Student: One helix of this bacterial nucleotidyltransferase domain-containing protein carries a phenylalanine at the nanobody's site. The target reads: MLSRQEVIDRLSALKPVLTENYGLMNLGLFGSYARNEQTAGSDIDLLVEIDTPDFNRLAGILIFLEEQFPVKIDLVRKRDTMREKFLTRIEKEIVYV

The starting nanobody, numbered sequentially, is: EVQLVESGGGLVQPGGSLRLSCAASGRIDDVKISGWYRQAPGKGRELVAGILESEGLKGYADSVKGRFTISRDNAKNTLYLQMNSLRPEDTAVYYCAFRILRRYGGLAPAIWYWGQGTLVTVSS

The predicted pose of the binder on its target:
Amino acid sequence: MLSRQEVIDRLSALKPVLTENYGLMNLGLFGSYARNEQTAGSDIDLLVEIDTPDFNRLAGILIFLEEQFPVKIDLVRKRDTMREKFLTRIEKEIVYV
Amino acid sequence: EVQLVESGGGLVQPGGSLRLSCAASGRIDDVKISGWYRQAPGKGRELVAGILESEGLKGYADSVKGRFTISRDNAKNTLYLQMNSLRPEDTAVYYCAFRILRRYGGLAPAIWYWGQGTLVTVSS
């Protein structure tokens, strides 16, 4: 089982490649891993902000991250239409890398 | 085990239409990406159309935009490609592909599954 810090360190190391290849602007960890409450079956929940969102870029980010981690990656794209209630909730725990 | 079976290929005249189907069997929970790829003689395999399932976001190769439409039937685990205004350069073997999450023992790797292909020939 991956630790919270192992996930953060790996994401930090990968961010430059994601920026260069897929236009990633920001990457945040939230959910059980961010709260250090993960179990063996826990997903890695990620908030992503990208420059020009399209299929190739988002699918590319997803595939790349899935190849780096042995657990489910849940990507949530930050959007202007995102519910304020959701953003307020994860703001308390999110770790930007 | 996941198996993908394409159907709907064949010979069609330029300007014609075909609809490809890809039926998926086996454990197909947690599909992350669905797509159609094609390979013309002497060329590499290229993406034609894809769906990022979490977003419902579709993408198309520039060469097929406006002519092809990808869709998925949620209830049937079937992927479709509607191909309109077909051209000779669309001639290729078309493959469906699913990227599927496989859960076991606390692990959940995402794995590509490919069909065997269906031939589309566009010729007068």

Tutor: That is target F55. All structures and outcomes here are computed, with no experiment behind them. Each variant is compared with the template, the best design so far.

Student: Binder K32 touches target L62, E66 and the I73 backbone; binder L52 rests on F55 and L58. Do K32I and L52G hurt binding?

Tutor: Yes, badly, by prediction. No reliable pose emerges. Losing either a salt bridge or hydrophobic bulk could be responsible.

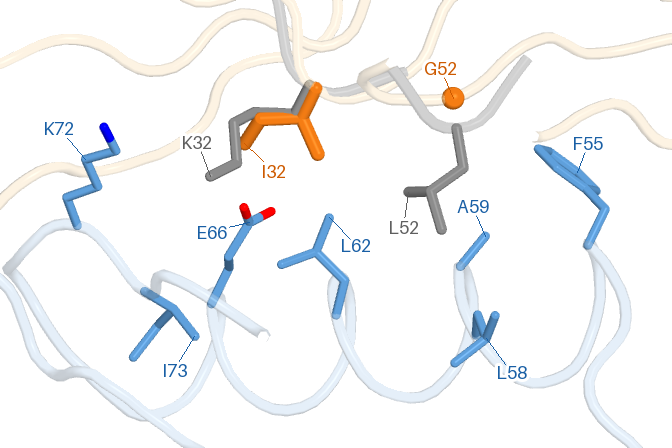
K32I and L52G, overlaid on the earlier pose near target F55 and E66, with old side chains gray, new ones orange and target residues blue. Throughout, dashed lines are the polar contacts of just the one model drawn; some don't hold up in repeat predictions, and the text doesn't count them.

Student: Is binding better after K32R, at that same lysine, and G56N, where the glycine has no steady contact?

Tutor: Better, the prediction says, so both enter the template. R32 keeps the E66 salt bridge and I73 hydrogen bond, and leans on target K72 instead of L62. N56 makes no steady contact. Arginine's reach may help, but neither mutation is isolated.

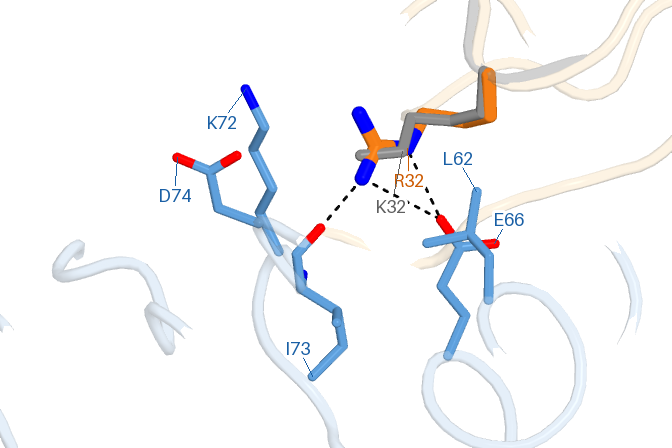
K32R beside target E66, K72 and I73.

Student: Binder L57 touches target D54 and F55; R99 touches I63 and pairs with E66. Suppose we introduce L57P and R99G?

Tutor: Binding would probably weaken sharply, and the pose becomes uncertain. Proline may distort CDR2, while glycine cannot reach E66.

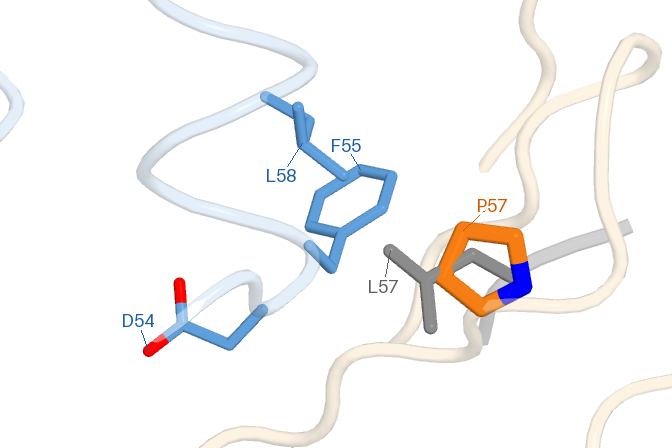
L57P, overlaid on the earlier pose near target D54 and F55.

Student: Binder I51 grazes F55, and A110 sits against E66. Any penalty from I51W and A110Y?

Tutor: Yes, a large predicted one. W51 still only grazes F55. Y110 adds a hydrogen bond to the I73 backbone, while binder A108 loses K72. Crowding is possible, but the contacts explain little.

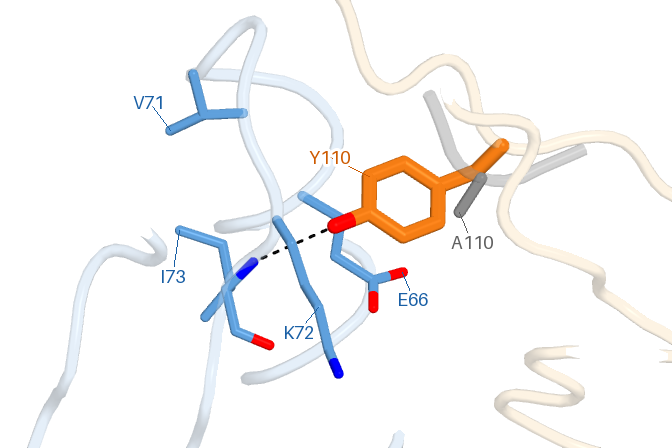
A110Y near target E66 and I73.

Student: Summarise the consequence of A110E, at that alanine, with W112I, where the tryptophan brushes target I63.

Tutor: Greatly reduced binding, as modelled. E110 lands near target E67, I112 loses contact, and the pose shifts, breaking R99's salt bridge. Repulsion between the acids plausibly contributes.

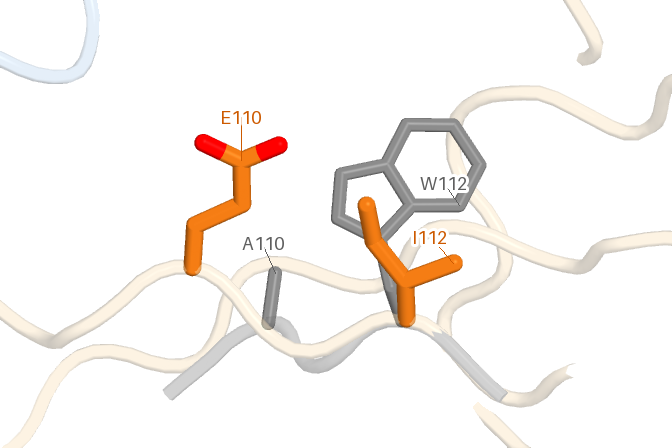
A110E and W112I, with the old binder overlaid on the new pose.

Student: Binder R32 holds E66, K72 and I73; A108 touches V71 and K72 and bonds to P70, backbone to backbone. With R32V and A108V, stronger or weaker?

Tutor: Much weaker, computationally. V32 only skims L62 and E66, and V108 keeps just the backbone bond. Valine seems a poor substitute for arginine's long, charged arm.

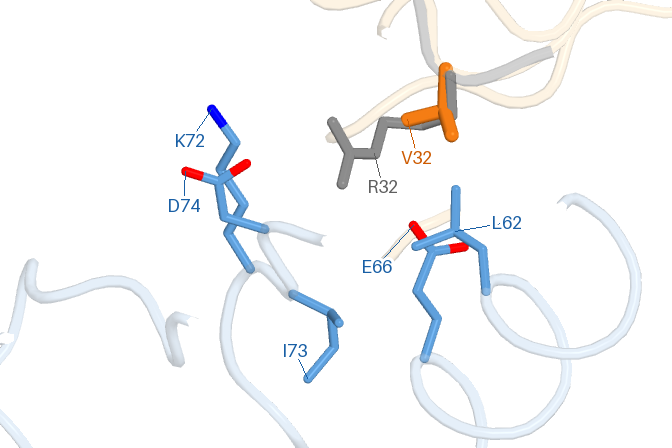
R32V near target L62, E66 and I73.

Student: Binder R99 pairs with E66, and R103 with target D43, near K72. Do R99E and R103K hurt?

Tutor: Yes, the predicted loss is severe, with no dependable pose. R103K preserves charge, so I suspect the acid placed opposite E66.

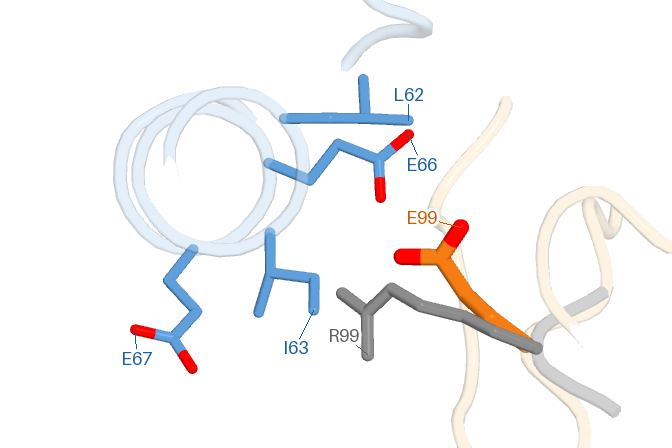
R99E near target I63, E66 and E67.

Student: Binder L52 covers F55 and L58, and L107 covers P70. Is binding better after L52H and L107N?

Tutor: No, it is predicted to be worse. H52 keeps both contacts and adds target A59, but N107 hardly reaches P70. Polar groups may suit these nonpolar surfaces less well.

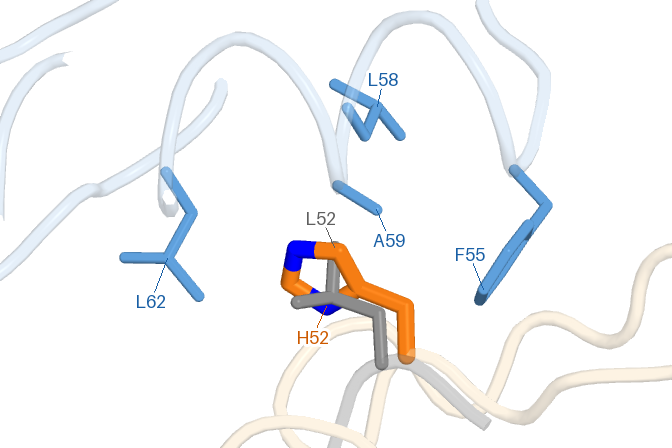
L52H against target F55, L58 and A59.

Student: Binder E55 pairs with target R77 and R79, and binder K58 brushes F55. What would E55D and K58I do?

Tutor: Probably little, so the template stays. D55 keeps both salt bridges and I58 remains peripheral. Those arginines apparently accept either acid.

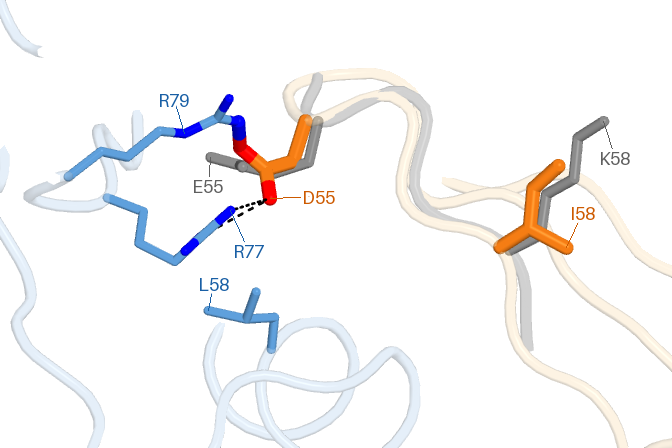
E55D and K58I near target L58, R77 and R79.

Student: Binder R32 pairs with E66, and G59 just reaches F55. Any penalty from R32K and G59Q?

Tutor: A heavy one is predicted, with no trustworthy pose. The starting design docked with lysine, so suspicion falls on glutamine crowding the F55 region.

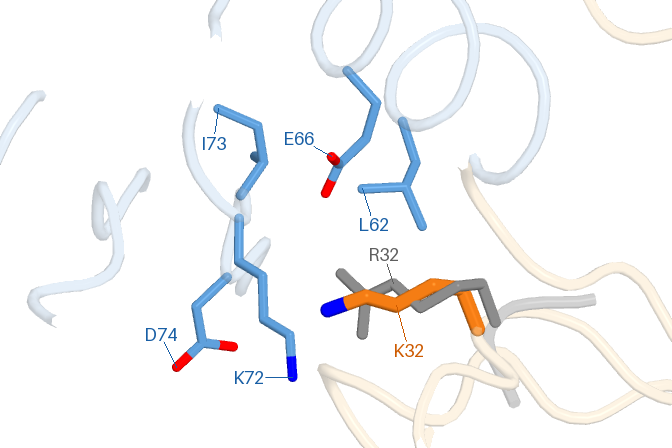
R32K near target E66, K72 and I73.

Student: Binder G50 skims F55, and G106 skims target A40, G41 and V71. Summarise G50L with G106V.

Tutor: Sharply reduced binding is expected, and no convincing pose forms. Either site may lack room or need glycine's flexibility.

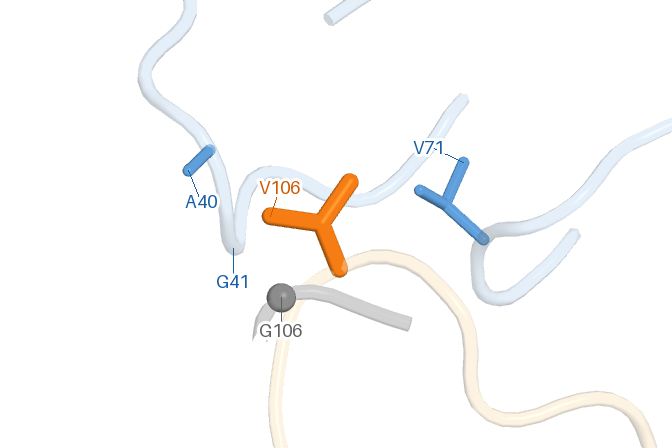
G106V, overlaid on the earlier pose near target A40, G41 and V71.

Student: Binder R99 meets I63 and E66, and L107 meets P70. With R99W and L107Y, stronger or weaker?

Tutor: Neither; predicted binding is equivalent, and the template stands. W99 lies against I63, E66 and E67, hydrogen-bonding to E66, while Y107 still covers P70. Broader packing may compensate for the lost salt bridge.

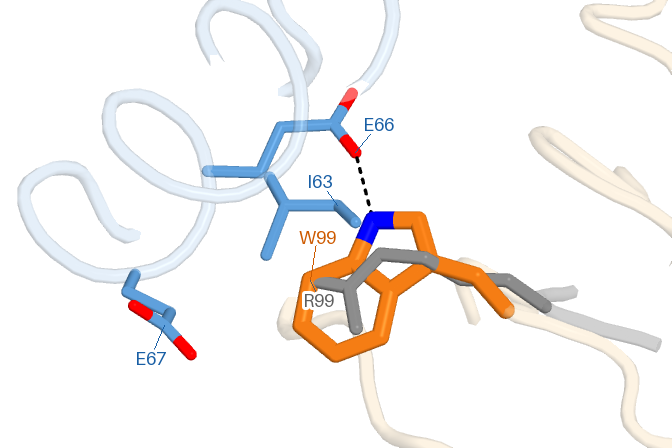
R99W against target I63, E66 and E67.

Student: Binder L57 rests on D54 and F55, and L101 on K72. Do L57R and L101F hurt?

Tutor: Yes, greatly, in the model. R57 leaves F55 for L58, approaching the similarly charged target R77. F101 adds V71, but A108 loses it, along with the P70 bond. Repulsion and crowding could both matter.

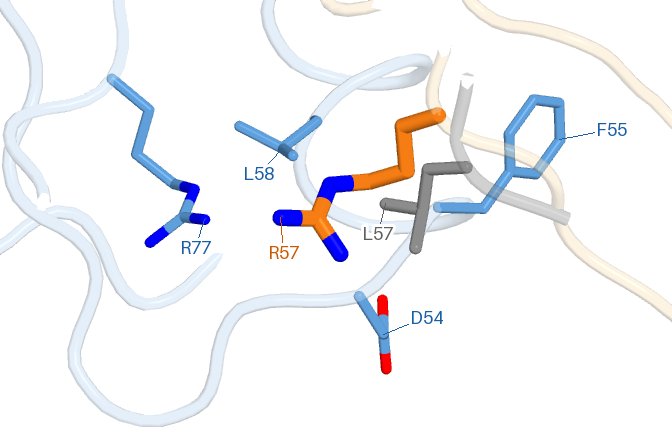
L57R near target F55, L58 and R77.

Student: Is binding better after L101W, at that leucine, and A110G, at the alanine against E66?

Tutor: No, the prediction is worse. W101 spreads over E66, V71 and K72, while G110 scarcely meets E66. Again A108 loses V71 and its P70 bond, suggesting that a ring at 101 displaces it.

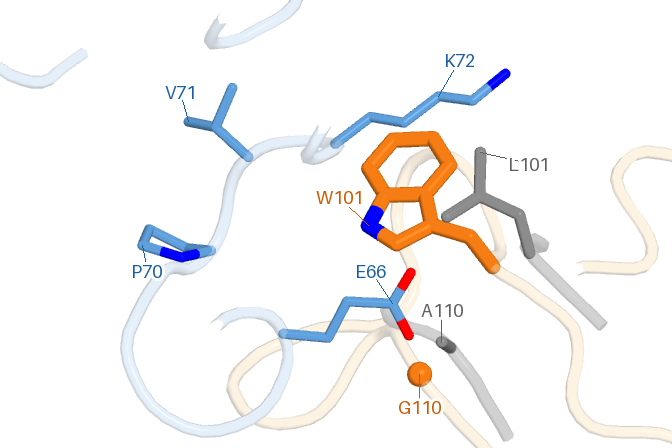
L101W and A110G near target E66, P70, V71 and K72.

Student: Suppose we introduce R32L, at the arginine holding E66 and I73, with G59S, at the glycine skimming F55?

Tutor: Binding would probably weaken greatly. L32 settles on L62 and I63, and S59 on F55. The pose shifts: binder I33 loses A59 and I63, and binder L47 loses F55. Leucine's inability to make arginine's polar bonds may be why.

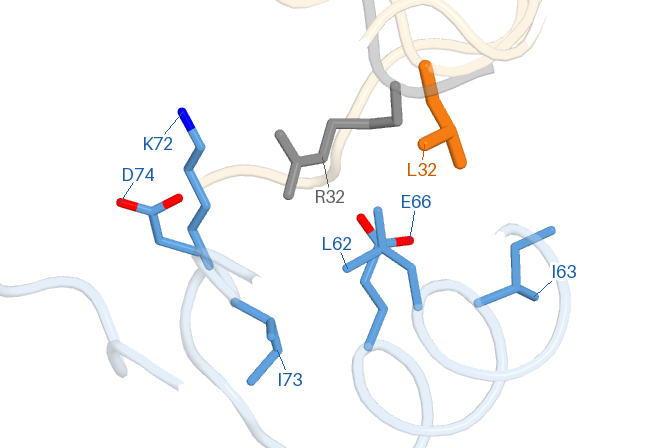
R32L near target L62, I63 and E66.

Student: Binder S34 and R102 have no steady target contact. Any penalty from S34V and R102Q?

Tutor: None; the prediction shows a bonus, and both are kept. Neither new residue makes steady contact, though I33 regains L62. The contacts leave the gain largely unexplained; valine might steady the strand beside I33.

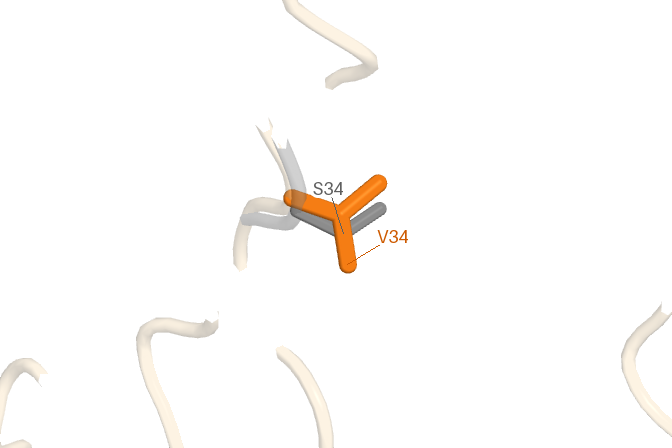
Close-up of S34V in the binder.

Student: Which design is best overall?

Tutor: This one, carrying K32R, S34V, G56N and R102Q. Its predicted interface is confident and far better than the starting one: EVQLVESGGGLVQPGGSLRLSCAASGRIDDVRIVGWYRQAPGKGRELVAGILESENLKGYADSVKGRFTISRDNAKNTLYLQMNSLRPEDTAVYYCAFRILQRYGGLAPAIWYWGQGTLVTVSS

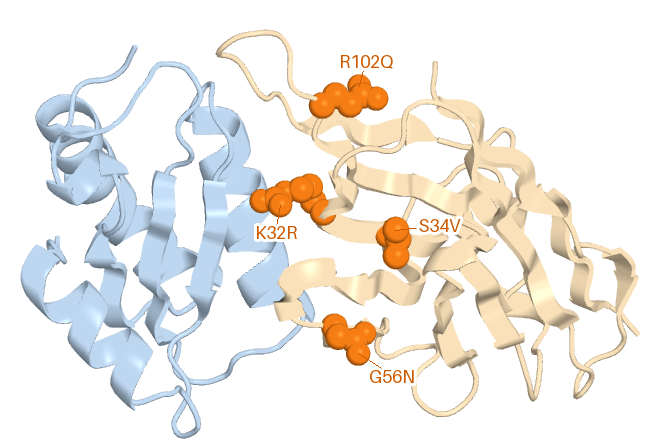
The final complex, target pale blue and binder pale orange, with mutated side chains as orange spheres.

Student: What does this target want from a binder?

Tutor: The predictions favor hydrophobic side chains at binder 33, 47, 52 and 57, covering the target helix from F55 to I63. Target E66 suits a long, basic residue at 32, which also bonds to the I73 backbone, and arginine or tryptophan at 99. An acid at binder 55 meets R77 and R79, while binder D30 and R103 pair with K72 and D43. Position 107 prefers leucine or tyrosine over P70, and alanines at 108 and 110 fit closely.

Since the mutations come in pairs, individual blame is tentative. Still, the predictions argue against nonpolar residues at 32, acids facing E66 and E67, arginine at 57, rings at 101, and enlarging the glycines at 50, 59 and 106.